Biochemist: The target is a Peptidase M15A C-terminal domain-containing protein from Bacteroidota.

Target sequence: MYRYGAILCFLCLTSFCFSQAKVEPSKEYLLHLDAAKSHGVTLIKDQKQLNRLISKGSLVKVKQRGYGYRVTDLTHSHPYLVPQANKIVADIAREFVRITGQNFFVVTSLTRTLEDQKRLRKVNSNASVNDSSHNFGAAFDISYVRFNHQLQHNKKLEKHLEDVLQSFVRAGKIFYVKENKIKCFHVIVRQ

Starting minibinder: MTLDEFLDKFREAFDEFSKDSKDPEAFLIFLWENFGQEMADAYEKYGGDDLFFEYLEAREARQ

Structural biologist: All structures and binding changes here come from computational prediction, with nothing measured at the bench.

Biochemist: What does F53L do? In the binder's fourth helix, F53 rests against target T75 and H76.

Structural biologist: It scores about level with the starting design, which remains the incumbent. The variant's placement is uncertain, so leucine's contacts are unknown.

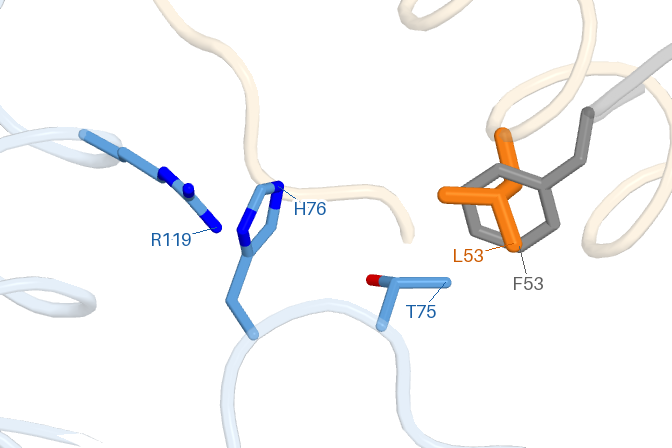
F53L near target T75, H76 and R119, with the old side chain gray, the new one orange and target residues blue. These views use one predicted model apiece and draw its polar contacts as dashes; the description keeps to bonds found in a majority of the models.

Biochemist: And D23F/P24L/L28F? Loop residue D23 grazes target H76 and L120, while in the second helix P24 meets target H76 and L28 meets target L151.

Structural biologist: That design underperforms in silico and has no reliable docking. The bulkier side chains may crowd the interface, or losing proline may unsettle the start of the helix.

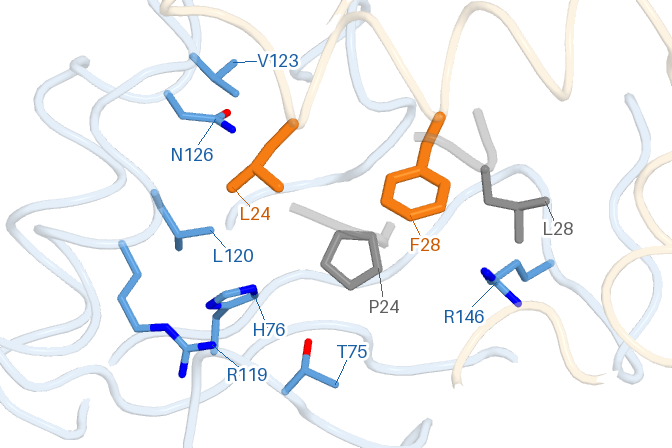
P24L and L28F, overlaid on the earlier pose, near target H76, L120 and R146.

Biochemist: Take S21K/E25D/A40I. S21 brushes target K122, and A40, in the third helix, brushes L151. E25, in the second, lies against target T108 and forms a salt bridge with R146.

Structural biologist: It scores below the incumbent, and its position is unresolved. The shorter aspartate might struggle to reach R146, and the new lysine might repel K122.

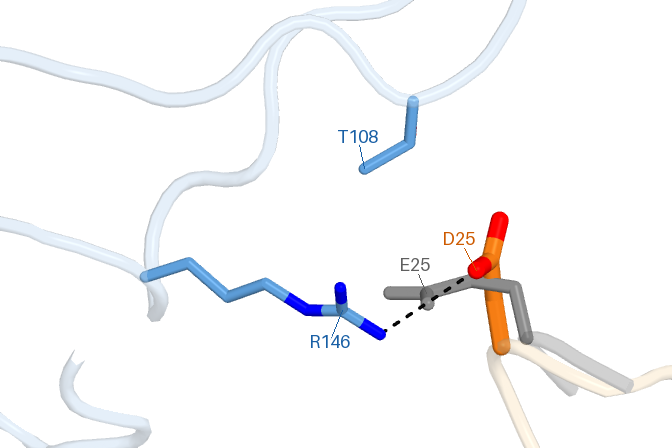
E25D beside target T108 and R146.

Biochemist: What about K22T? This loop lysine only skims target R119.

Structural biologist: It outperforms the starting design in silico and becomes the incumbent. T22 hydrogen-bonds to the backbone of target L120 and R121 and nestles against L120 and K122. Trading a long, positive side chain for a small, neutral one probably lets the loop approach this basic stretch.

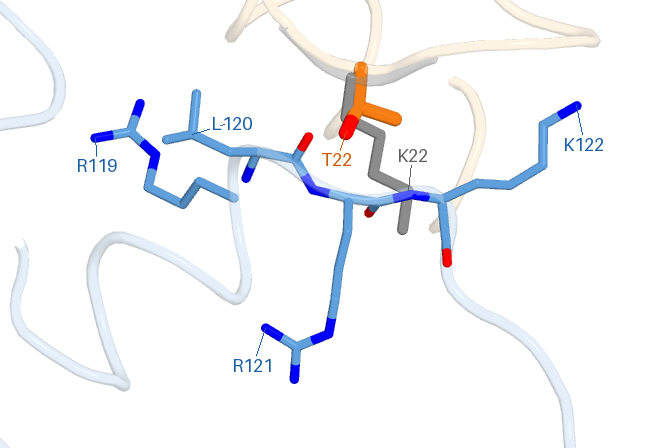
K22T, with the old binder overlaid on the new pose, beside target R119, L120, R121 and K122.

Biochemist: D8A falls in the first helix, where D8 has no lasting contact with the target.

Structural biologist: The score is essentially unchanged, so D8 stays. Alanine also remains clear of the target. Binder E60 picks up a contact with target K122, to no evident benefit.

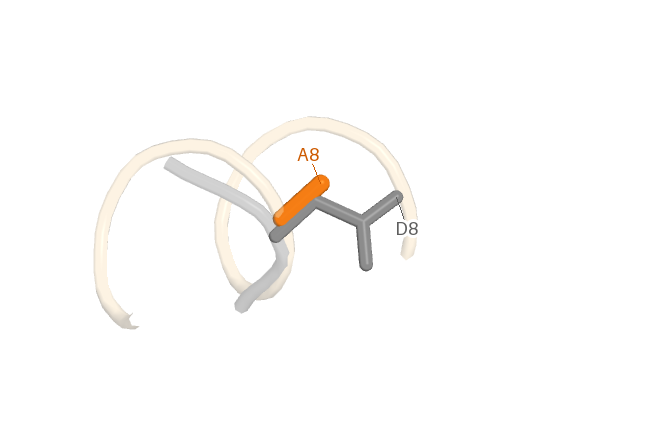
D8A, with no target residue close enough to draw.

Biochemist: How does W32R fare? From the second helix, the tryptophan lies across target V145, L151, Q152 and H153.

Structural biologist: It is far inferior by the score, with no dependable binding mode. The broad indole ring likely covers this partly hydrophobic patch in a way that a flexible, charged arginine cannot.

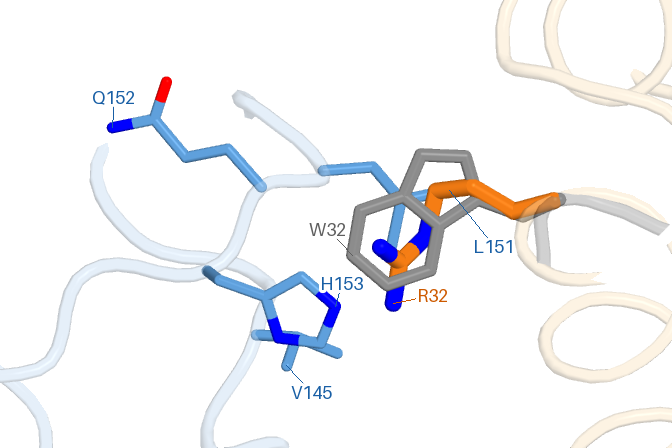
W32R, overlaid on the earlier pose, near target V145, L151, Q152 and H153.

Biochemist: Its neighbor E33 forms a salt bridge with target K183. What happens with E33K?

Structural biologist: The design scores far below the incumbent and cannot be placed with confidence. Losing the acid presumably costs the salt bridge, and lysine could add repulsion.

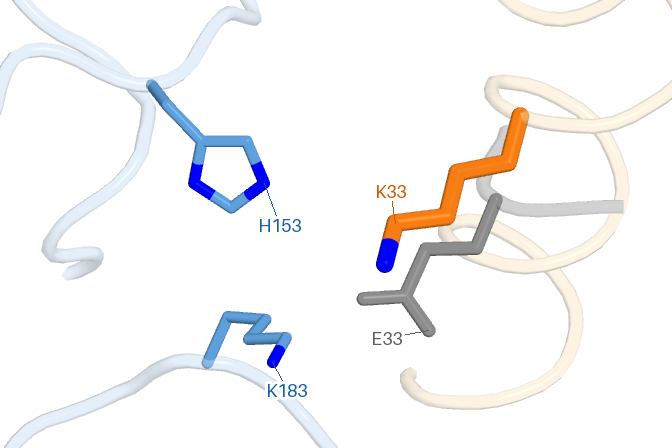
E33K beside target H153 and K183.

Biochemist: Consider S21D/Y55A/E57D. S21 lightly touches target K122. In the fourth helix, Y55 makes no consistent contact and E57 grazes target R119.

Structural biologist: This combination is superior by the score and takes over as incumbent. D21 forms a salt bridge with target K181, while neither A55 nor D57 holds a contact. Binder T22 stops leaning on target L120, and F53 leaves target H76. The new charge pair is a plausible cause, though the replacements are not tested separately.

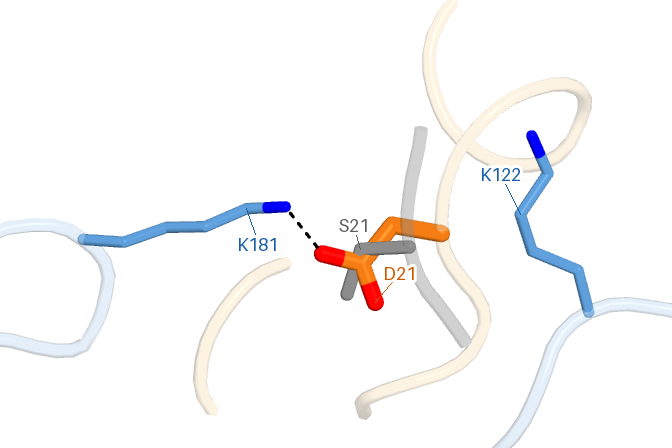
S21D near target K122 and K181.

Biochemist: And D20E/E25K/E33L? Loop residue D20 keeps off the target, E25 meets target T108 and pairs with R146, and E33 pairs with K183.

Structural biologist: It underperforms heavily in silico, leaving no trustworthy pose. Both salt-bridging acids disappear together, which probably matters more than lengthening the side chain at 20.

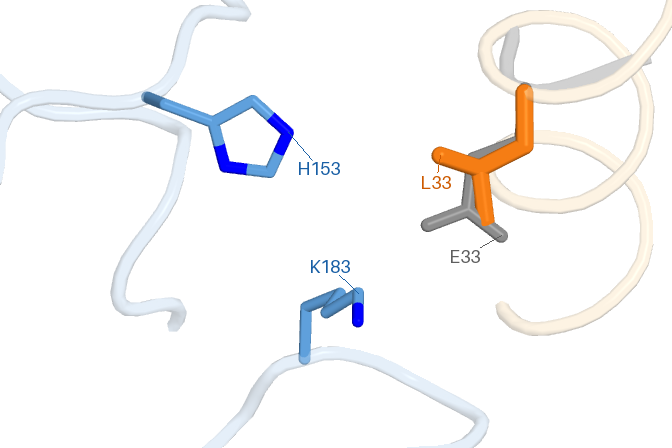
E33L, overlaid on the earlier pose, near target H153 and K183.

Biochemist: What of R11K/S18D/F53L? R11 in the first helix and S18 in the loop have no persistent target contacts, and F53 now sits against target T75.

Structural biologist: It scores far above the incumbent and replaces it. L53 fits against target H76, R119 and L120, D18 brushes target K181, and K11 stays away. Binder D23, P24 and L56 gain contacts with target K122, L120 and R121, respectively, while E25 leaves target T108 and L28 leaves L151.

The binder seems to settle toward the target's R119–K122 stretch, perhaps helped by leucine's shape and the extra negative charge. F53L alone makes no difference in the starting design, however, so any benefit from it appears to depend on other replacements.

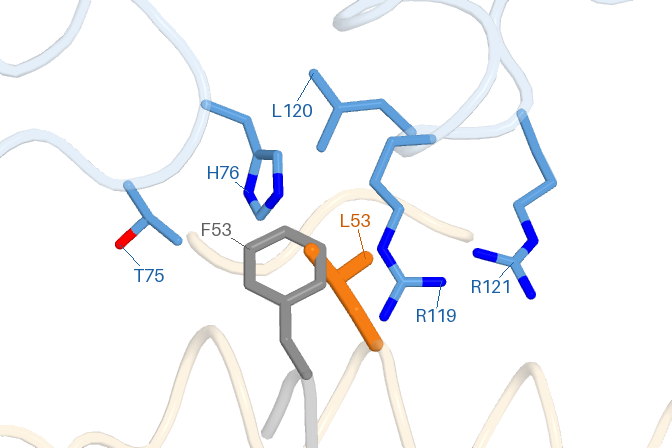
F53L among target T75, H76, R119, L120 and R121.

Biochemist: How about E33A/A40K/D50E? E33 pairs with target K183, A40 skims L151, and D50, in the fourth helix, skims target T75 and H76.

Structural biologist: This one falls far below the incumbent, with its placement in doubt. The other replacements may contribute, but lysine, leucine and alanine at 33 all accompany large drops, consistent with a need for the acid.

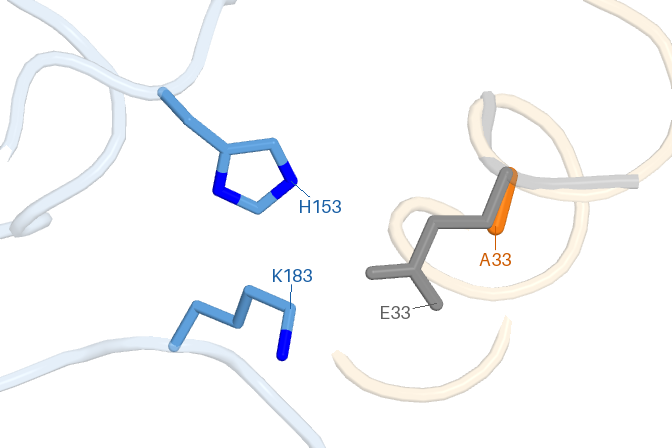
E33A, overlaid on the earlier pose, near target H153 and K183.

Biochemist: And I29K? This second-helix isoleucine presses against target I182 and K183.

Structural biologist: By the score it is much inferior, and no convincing complex emerges. Lysine likely spoils a hydrophobic contact while bringing positive charge close to K183.

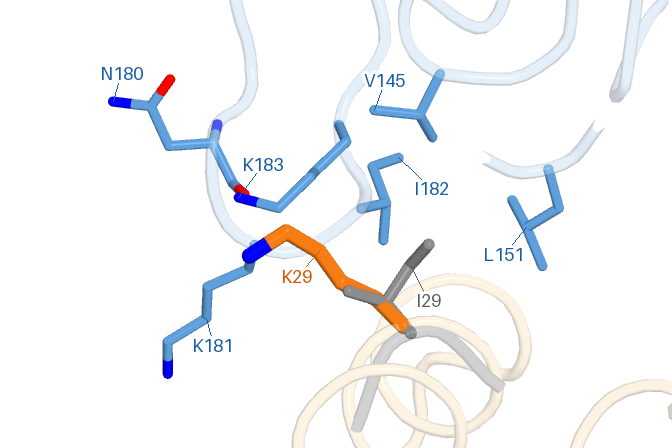
I29K, overlaid on the earlier pose, near target K181, I182 and K183.

Biochemist: What comes of A26K/W32L/Q37M? A26, in the second helix, grazes target K181 and I182. W32 covers target V145 and L151 through H153, and Q37, in the third helix, grazes L151.

Structural biologist: It underperforms by a wide margin in silico, and the docking is uncertain. Leucine may be too small to stand in for tryptophan, though a lysine beside target K181 could also be responsible.

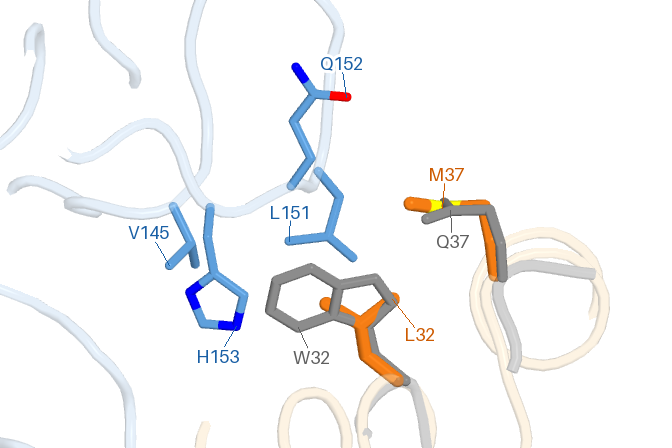
W32L and Q37M, overlaid on the earlier pose, near target V145, L151, Q152 and H153.

Biochemist: Take D23I/D49H/D50N. D23 lies against target K122 and forms a salt bridge with it. In the fourth helix, D49 touches and hydrogen-bonds to target T75, while D50 brushes T75 and H76.

Structural biologist: The design scores below the incumbent. Only faint contacts remain at these positions: I23 with target L120 and I182, H49 with T75 and R146, and N50 with T75. Binder L28 and Q37 regain their hold on target L151, but P24, L53 and L56 lose L120, R119 and R121, respectively. Removing the acids seems to loosen the modelled grip on the basic stretch.

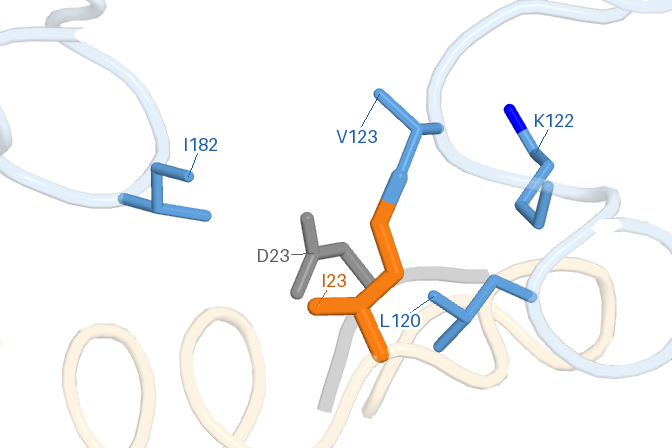
D23I near target L120, K122, V123 and I182.

Biochemist: And E25S/E44Q/L53F? E25 and third-helix E44 both form salt bridges with target R146, and E25 also touches I182. L53 meets target H76, R119 and L120.

Structural biologist: It is markedly inferior by the score. S25 keeps I182, but Q44 only skims R146 and L151, so both bridges are gone. F53 retains just R119, and binder P24 and L56 lose target L120 and R121. Lost charge pairing and a poorer fit at 53 could each contribute.

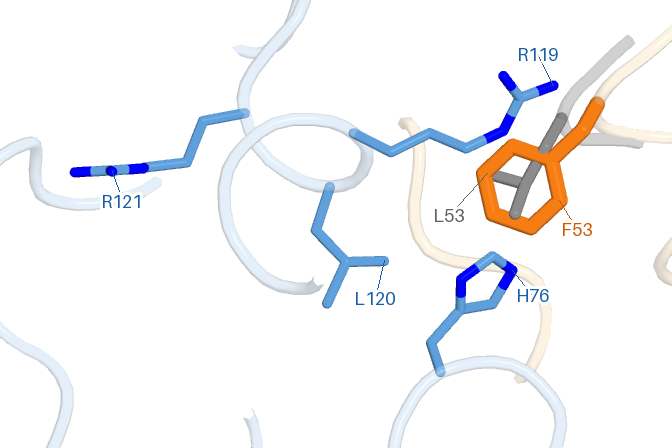
L53F beside target H76, R119, L120 and R121.

Biochemist: What about A26V/Q37F/L56E? A26 lightly touches target K181 and I182, Q37 does the same with L151, and fourth-helix L56 lies against target R121.

Structural biologist: It scores far below the incumbent, without a credible pose. Larger residues at 26 and 37 may crowd the target, or R121 may favor leucine alongside its aliphatic stem over another acid. The causes cannot be separated.

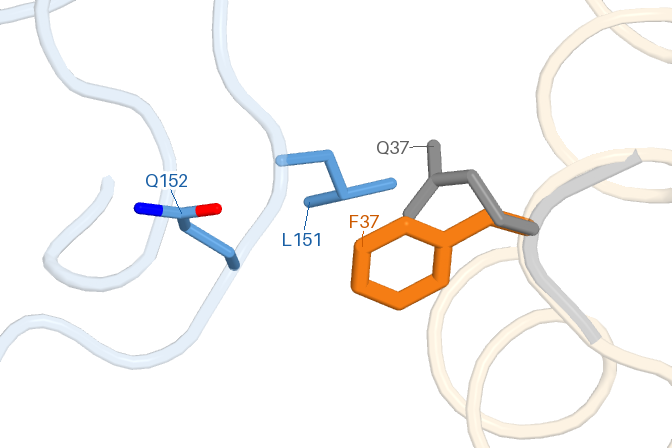
Q37F, overlaid on the earlier pose, near target L151 and Q152.

Biochemist: Which design is best overall?

Structural biologist: The one carrying R11K/S18D/S21D/K22T/F53L/Y55A/E57D. It scores far above the start, and its predicted interface is confident.

Final sequence: MTLDEFLDKFKEAFDEFDKDDTDPEAFLIFLWENFGQEMADAYEKYGGDDLFLEALDAREARQ

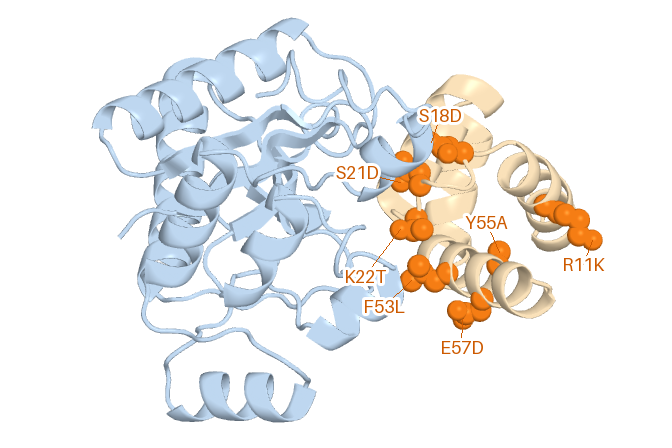
The final complex, with the target pale blue, the binder pale orange and side chains that differ from the start as orange spheres.

Biochemist: So what does this target want from a binder?

Structural biologist: The predictions favor hydrophobic contacts surrounded by acids. Binder W32 supplies a broad ring for target V145 and L151 through H153, I29 a branched nonpolar chain for I182 and K183, and E33 an acid for K183. At 22, small, neutral threonine outperforms lysine and hydrogen-bonds to the target's L120 backbone. Single replacements support these four choices.

The rest is inferred from combined replacements and the final model. Binder P24, L53 and L56 provide nonpolar surfaces for target H76 and R119 through R121, and D49 hydrogen-bonds to T75. Binder D23 pairs with target K122, and E25 and E44 with R146. D57, though idle when introduced, pairs with R119 and joins E60 at R121.

The predictions argue against shrinking W32, putting positive charge at 22, 29, 32 or 33, or stripping away the acids that face the target's lysines and arginines.